The target is Carrier domain-containing protein from Streptomyces.

Target sequence: MNEQESVAREMTAIWCEVLDLGADEMDPDESLFEVGGTSLQAVKLMTRIQEAFGVELELTVVFAEGSVARLTELVEADLLAELDALEPAEVERLLREEAQNG

Starting antibody Fv, numbered sequentially along each chain: VH: QVQLVQSGAEVKKPGASVKVSCKASGYTSAAQRINWVRQAPGQGLEWMGWILPIYDKTNYAQKVQGRVTMTADTSTSTAYMDLRSLRSDDTAVYYCARPMPGPRPSSRFAMDVWGQGTTVTVSS VL: DIVMTQTPLSLSVTPGQPASISCKSSQSLVDSNGDTYLYWYLQKPGQPPQLLIYEVSNRFSGVPDRFSGSGSGTDFTLKISRVEAEDVGIYYCMQFLDRLSTFGQGTKVEIK

Structure prediction before any mutation:
Amino acid sequence: MNEQESVAREMTAIWCEVLDLGADEMDPDESLFEVGGTSLQAVKLMTRIQEAFGVELELTVVFAEGSVARLTELVEADLLAELDALEPAEVERLLREEAQNG
Amino acid sequence: QVQLVQSGAEVKKPGASVKVSCKASGYTSAAQRINWVRQAPGQGLEWMGWILPIYDKTNYAQKVQGRVTMTADTSTSTAYMDLRSLRSDDTAVYYCARPMPGPRPSSRFAMDVWGQGTTVTVSS
Amino acid sequence: DIVMTQTPLSLSVTPGQPASISCKSSQSLVDSNGDTYLYWYLQKPGQPPQLLIYEVSNRFSGVPDRFSGSGSGTDFTLKISRVEAEDVGIYYCMQFLDRLSTFGQGTKVEIK
């Protein structure tokens, strides 16, 4: 992973923009449901995540489970599955670099 | 709406290099691959490789391995394809293409948005 | 490299009649999860390619239902049930198994 780019950083930006929040107003473990978000905001999050990462998440997953932390986990797992179509040694190297930066 | 806008036509001599740019508009995505595909005059499509910017990972077609470098500048949403040691049979239209979003990796190997193409002519 | 062979290379069709294009791969395009990496594109005159079909048989958004894909393993078919003037162009099958992509030679479809 590029040290200046991460799924978590992009996800945080998307979340804060859709919910009209500053970064200091956001708890990465609170779901859209827990913060009183609307179904329109869930659709916007899903659309923005799809545009940013190419990953299609179910609307119900975004609304019910979707915190910044959880959505980051889901997207990262899906991107790593895409990389598993590559070389296993390269996937393990990328995972090791993520652990060092995280 | 996502668009891919490529740099303009180039005329080169054999032995030179060319660097084609591909700028994404709409949304910036470091987490999506950018494919490069070329088409020689009157010929079919030839895949050259892809780059995944967020992990700085590339994969190249064997025919161009060793002569191509694909890079990206995420701050400007621009991908680059640099082809060196040009030969007359590198004359082609070069396209960049973005993967279709999808629920599975196999869905995301489809290419749904294509740039307008960049004509590269290599002649002595 | 996986070789993709299309037949026919050229097809001239009376409007309203069906068309069928065959694509055969030199090896199976199915991965260990059972997913098949076969895609179809149309390149209309003077345009970049456009996606028609992904994963053998799924129509991309906006593609008319007169287009259908089928096949398995190494043998694949694109069918156009009733060819229209807007369907003129060169059709390509593409595989993307194991990190490497190759296209078929293309099938030019023309209206008589």

Every structure and binding effect described here is a computed prediction, not a measurement.

The first mutant carries H:K57F in the heavy chain and L:R99K in the light chain, and the predicted complex stays about as stable as before. H:F57 reaches the target's L83 (target residues take no prefix), where the lysine had no steady contact. L:K99 also packs on L83 and hydrogen-bonds to its backbone, but gives up the arginine's hold on L86 and salt bridge with E87. Gains and losses may cancel. The starting design remains the reference, the best design so far.

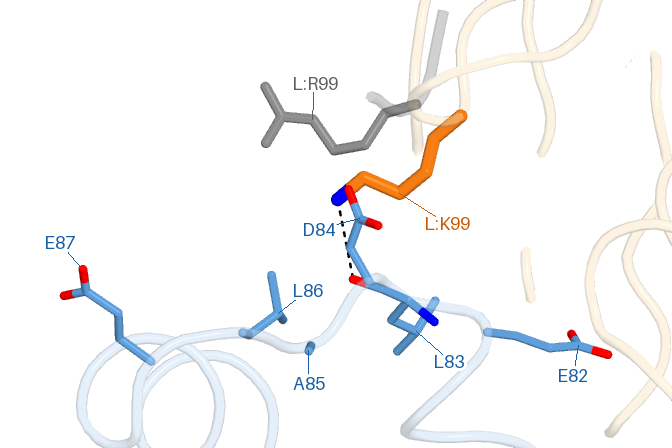
L:R99K near target E82 to E87, with the old side chain gray, the new one orange and target residues blue. Each close-up shows one of several predicted models, with close polar atoms joined by dashes; the text counts only contacts that most of the models share.

For predicted binding, H:L52F with H:P103R is beneficial. The leucine touched only L83, whereas the phenylalanine spreads across E82, L83 and L86, plausibly because a broad ring covers this leucine-rich helix end better. H:R103 rests on E56 as the proline did. Elsewhere, H:Y55 gains a hydrogen bond to the L80 backbone, while H:S29 lets go of A52 and H:R108 loses its salt bridge with D78. Neither replacement can take sole credit, and both enter the reference.

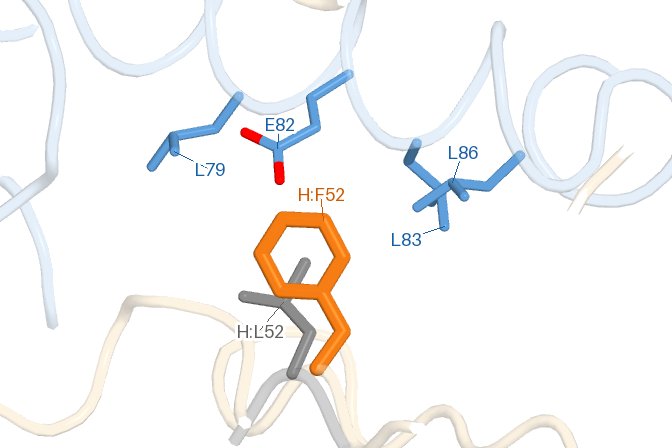
H:L52F beside target L79, E82, L83 and L86.

The H:I54V and L:D98N mutant is expected to bind about as tightly as the reference. Valine keeps the isoleucine's contact with E3 and adds L79, while L:N98 only grazes A85 and L86, where the aspartate had no steady partner. Both are conservative changes that seem to add little, and neither is kept.

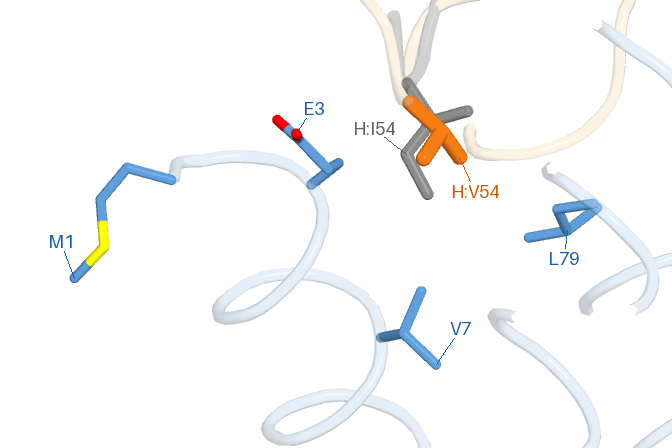
H:I54V with target M1, E3, V7 and L79.

With H:I54L and H:F109W, the modelled antibody associates more readily than the reference. H:54 moves from E3 to the hydrophobic V7, a natural partner for leucine, and the ring at H:109 moves from A85 and L86 to E82. The pose shifts too: H:R108 regains its D78 salt bridge, and L:N33 and L:R99 hydrogen-bond to the backbones of A85 and E82, respectively. The gain may come from this resettling as much as from either side chain. Both replacements are carried forward.

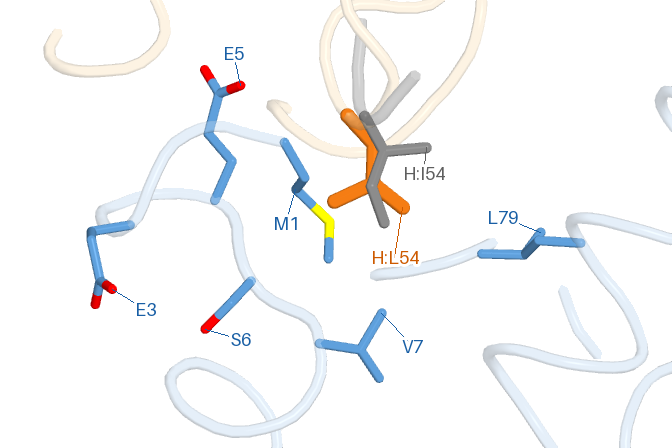
H:I54L among target M1, E3, E5, S6, V7 and L79.

After H:R103M, the computed complex holds about as well as before. Methionine lies against E56 and E58, where arginine lay against E58. The arginine makes no salt bridge in this reference, which may explain why its charge is dispensable. H:R103 stays.

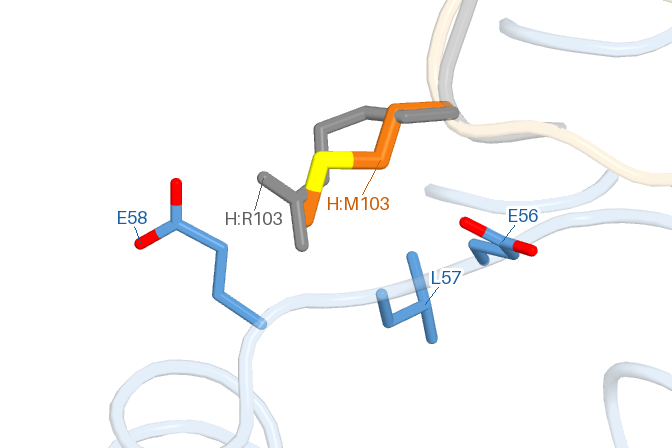
H:R103M alongside target E56, L57 and E58.

Combining H:L54Y with L:R99K is harmful to predicted binding. Tyrosine extends the leucine's V7 contact to E5 and S6, while lysine keeps the hydrogen bond to the L83 backbone but loses the one to E82. The ring may be too bulky, or the lost bond may matter. The pair cannot separate these explanations, and it is set aside.

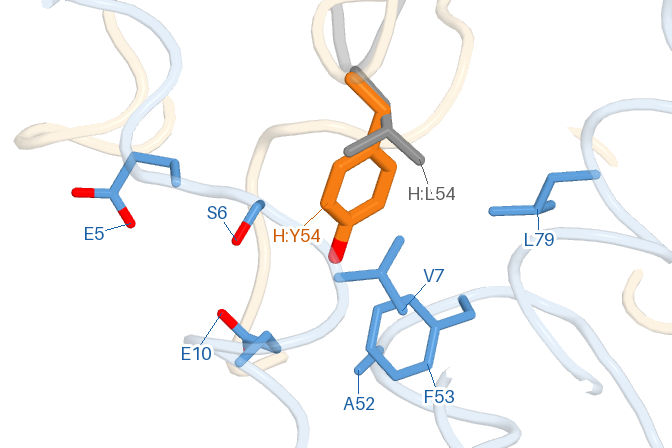
H:L54Y with target E5, S6, V7, E10, A52, F53 and L79.

The H:S29L and H:P53T mutant is predicted to bind far less tightly than the reference. H:29 loses a glancing touch on A52, and H:53 has no steady target contact before or after. Farther away, the light chain's hydrogen bonds to A85 and E82 disappear. The local contacts do not explain so large a drop, though proline may hold CDR-H2, the second heavy-chain binding loop, in shape. Neither replacement is kept.

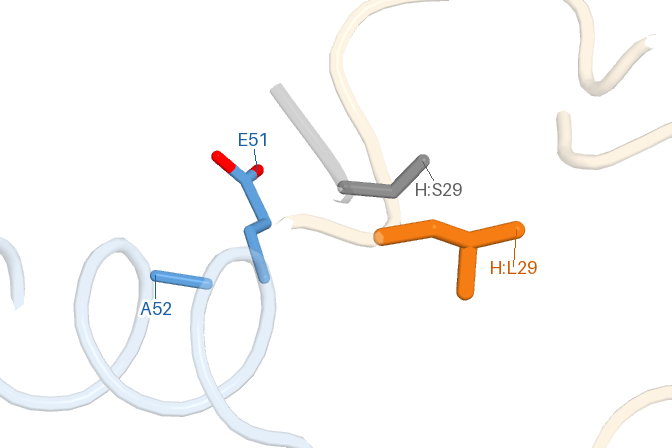
H:S29L near target E51 and A52.

Carrying H:P53Y and H:P105K, the antibody is modelled to associate much less readily than the reference. H:53 again stays off the target. H:P105 lay against A81, E82 and P88, but lysine retains only E82 and forms no salt bridge with it. H:L54 also loses V7, which would fit a disturbed CDR-H2, although either replacement could be responsible. Both prolines stay.

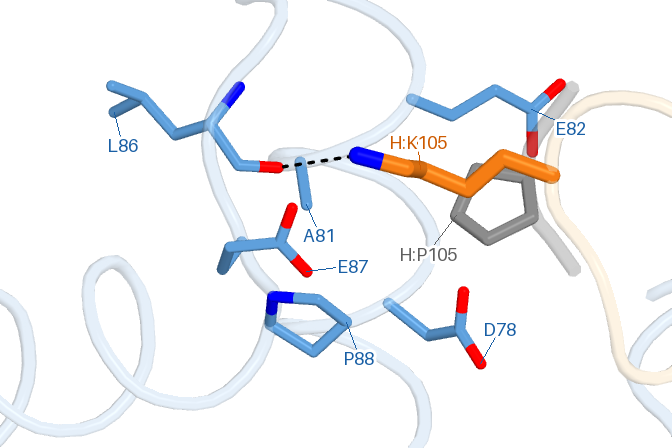
H:P105K with target D78, A81, E82, L86, E87 and P88.

Owing to H:F52S alone, the predicted complex weakens sharply. Phenylalanine packed against L83, and with serine no reliable binding arrangement emerges. A small polar side chain presumably cannot cover that hydrophobic surface. The reference keeps H:F52.

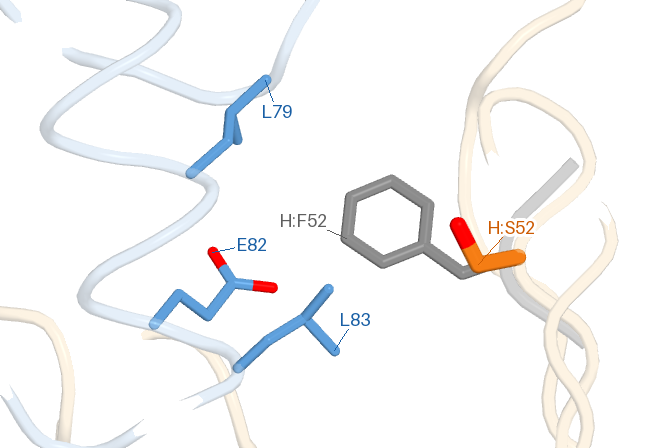
H:F52S laid onto the reference pose, with target L79, E82 and L83.

For computed binding, H:F52P together with H:Y55R is very harmful. The original rings covered L79, L80 and L83 between them, and the mutant cannot be placed on the target with any certainty. Proline offers less surface and constrains the backbone, while arginine brings charge to a cluster of leucines, so both are plausible causes. The pair is dropped.

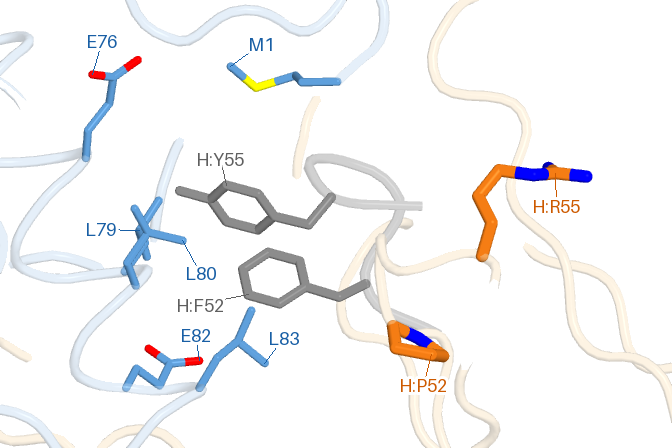
H:Y55R and H:F52P laid onto the reference pose, with target M1, E76, L79, L80, E82 and L83.

The H:L54F mutant is expected to bind less tightly than the reference. Phenylalanine touches S6 and E10 as well as the leucine's partner V7, yet the light chain loses its hydrogen bonds to A85 and E82. A ring here may nudge the whole antibody out of position, so more local contact need not help. H:L54 is retained.

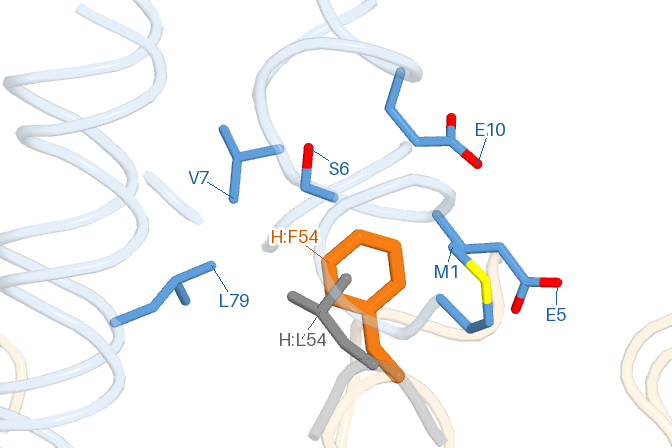
H:L54F among target M1, E5, S6, V7, E10 and L79.

With H:Y55T, predicted association is far less favorable than for the reference. Tyrosine spanned L79, L80 and L83, whereas the threonine mutant has no dependable pose. This single replacement isolates the importance of H:Y55, probably because a short side chain cannot reach across those leucines, even though it keeps a hydroxyl. The tyrosine stays.

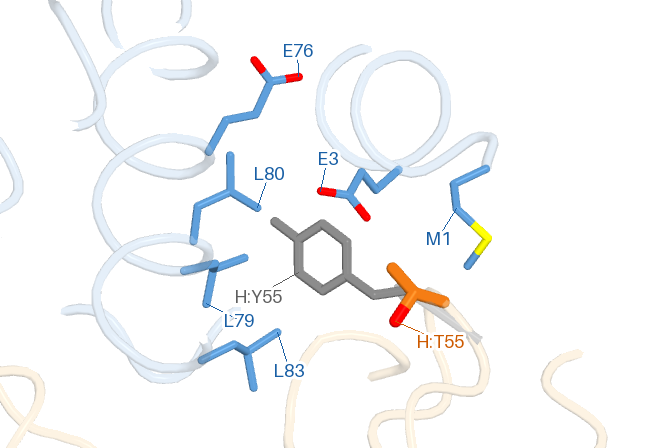
H:Y55T with target M1, E3, E76, L79, L80 and L83.

Owing to H:Y55Q and L:N33Y, the modelled complex weakens greatly. The reference has H:Y55 on the leucines and L:N33 bonded to the A85 backbone, but the mutant's placement is too uncertain to assign new contacts. Given the threonine result, losing the H:55 ring could be enough, leaving the effect of L:N33Y unknown. Neither is adopted.

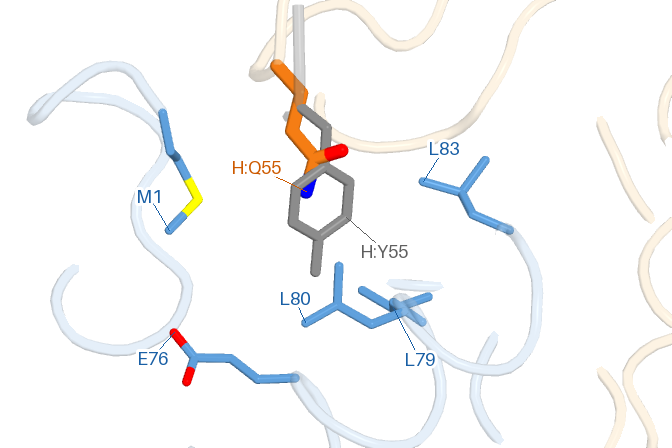
H:Y55Q laid onto the reference pose, with target M1, E76, L79, L80 and L83.

Pairing H:L54Y with L:F96Y is severely harmful to predicted binding. H:L54 touched V7 and L:F96 had no steady target contact; with both replaced, no convincing pose is found. This fits the earlier trouble with rings at H:54, but contacts do not explain the larger loss, to which L:F96Y may contribute indirectly. The reference is unchanged.

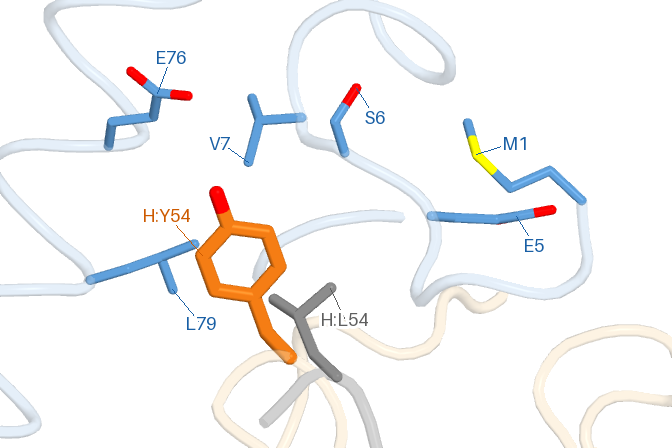
H:L54Y near target M1, E5, S6, V7, E76 and L79.

The H:A31G mutant is predicted to bind more tightly than the reference. Alanine pressed on F53, whereas glycine only brushes A52, F53 and L79. Other residues gain, however: H:Y27 meets A52, H:A30 meets E5 and H:R108 meets G54, although H:L54 leaves V7. Removing the methyl group may give CDR-H1 the room or backbone freedom to settle against the target. H:G31 joins the reference.

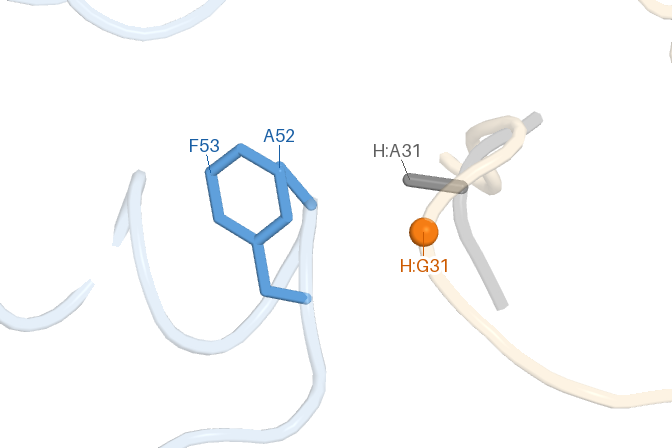
H:A31G beside target A52 and F53.

With H:P105I and H:S107W, the modelled antibody associates about as readily as the reference. Isoleucine covers A81 and E82 as proline did, and H:107 makes no steady contact as either serine or tryptophan. H:R103 gains a salt bridge with E56 but leaves E58, and H:R108 loses its packing on E82. These exchanges appear to balance, and neither replacement is kept.

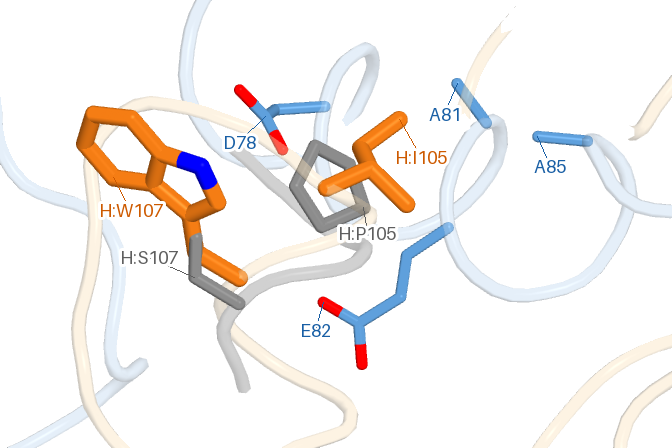
H:P105I and H:S107W with target D78, A81, E82 and A85.

The best design overall carries H:A31G, H:L52F, H:I54L, H:P103R and H:F109W, with the light chain unchanged. It is predicted to bind far better than the starting antibody, through a confidently modelled interface.

Final sequence: VH: QVQLVQSGAEVKKPGASVKVSCKASGYTSAGQRINWVRQAPGQGLEWMGWIFPLYDKTNYAQKVQGRVTMTADTSTSTAYMDLRSLRSDDTAVYYCARPMPGRRPSSRWAMDVWGQGTTVTVSS VL: DIVMTQTPLSLSVTPGQPASISCKSSQSLVDSNGDTYLYWYLQKPGQPPQLLIYEVSNRFSGVPDRFSGSGSGTDFTLKISRVEAEDVGIYYCMQFLDRLSTFGQGTKVEIK

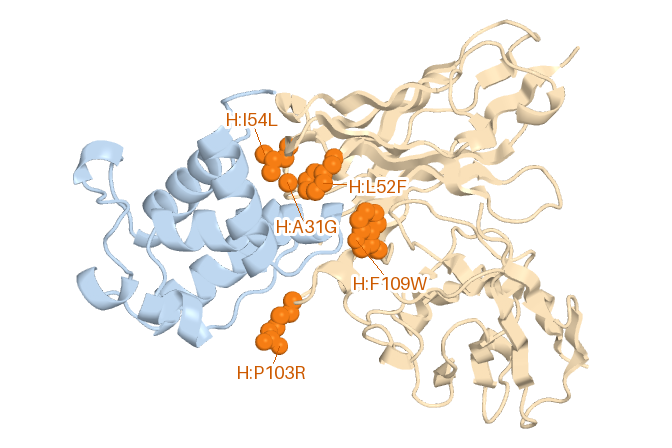
The whole final complex, with the target pale blue, the antibody pale orange and side chains that differ from the start as orange spheres.

The predictions favor, above all, aromatic cover for the target's L79, L80 and L83, supplied by H:F52 and H:Y55 with H:W50 alongside. The neighboring acids pair with arginines, E82 with H:R33 and both D78 and E82 with H:R108, while H:Q32 and H:G102 hydrogen-bond to the target backbone at E51, G54 and E56. Those polar contacts were present from the start, and the antibody residues making them are untested by replacement. H:W109 and a nonpolar residue at H:105 pack against E82, and L:R99 holds the L83 backbone.

Around this core, the predictions favor glycine at H:31 and an aliphatic side chain such as leucine at H:54, while H:103 accepts arginine or methionine. They argue against small polar or charged substitutes for the rings at H:52 and H:55, and against aromatic bulk at H:54. H:P53 also seems worth preserving, although it is only ever replaced alongside another residue.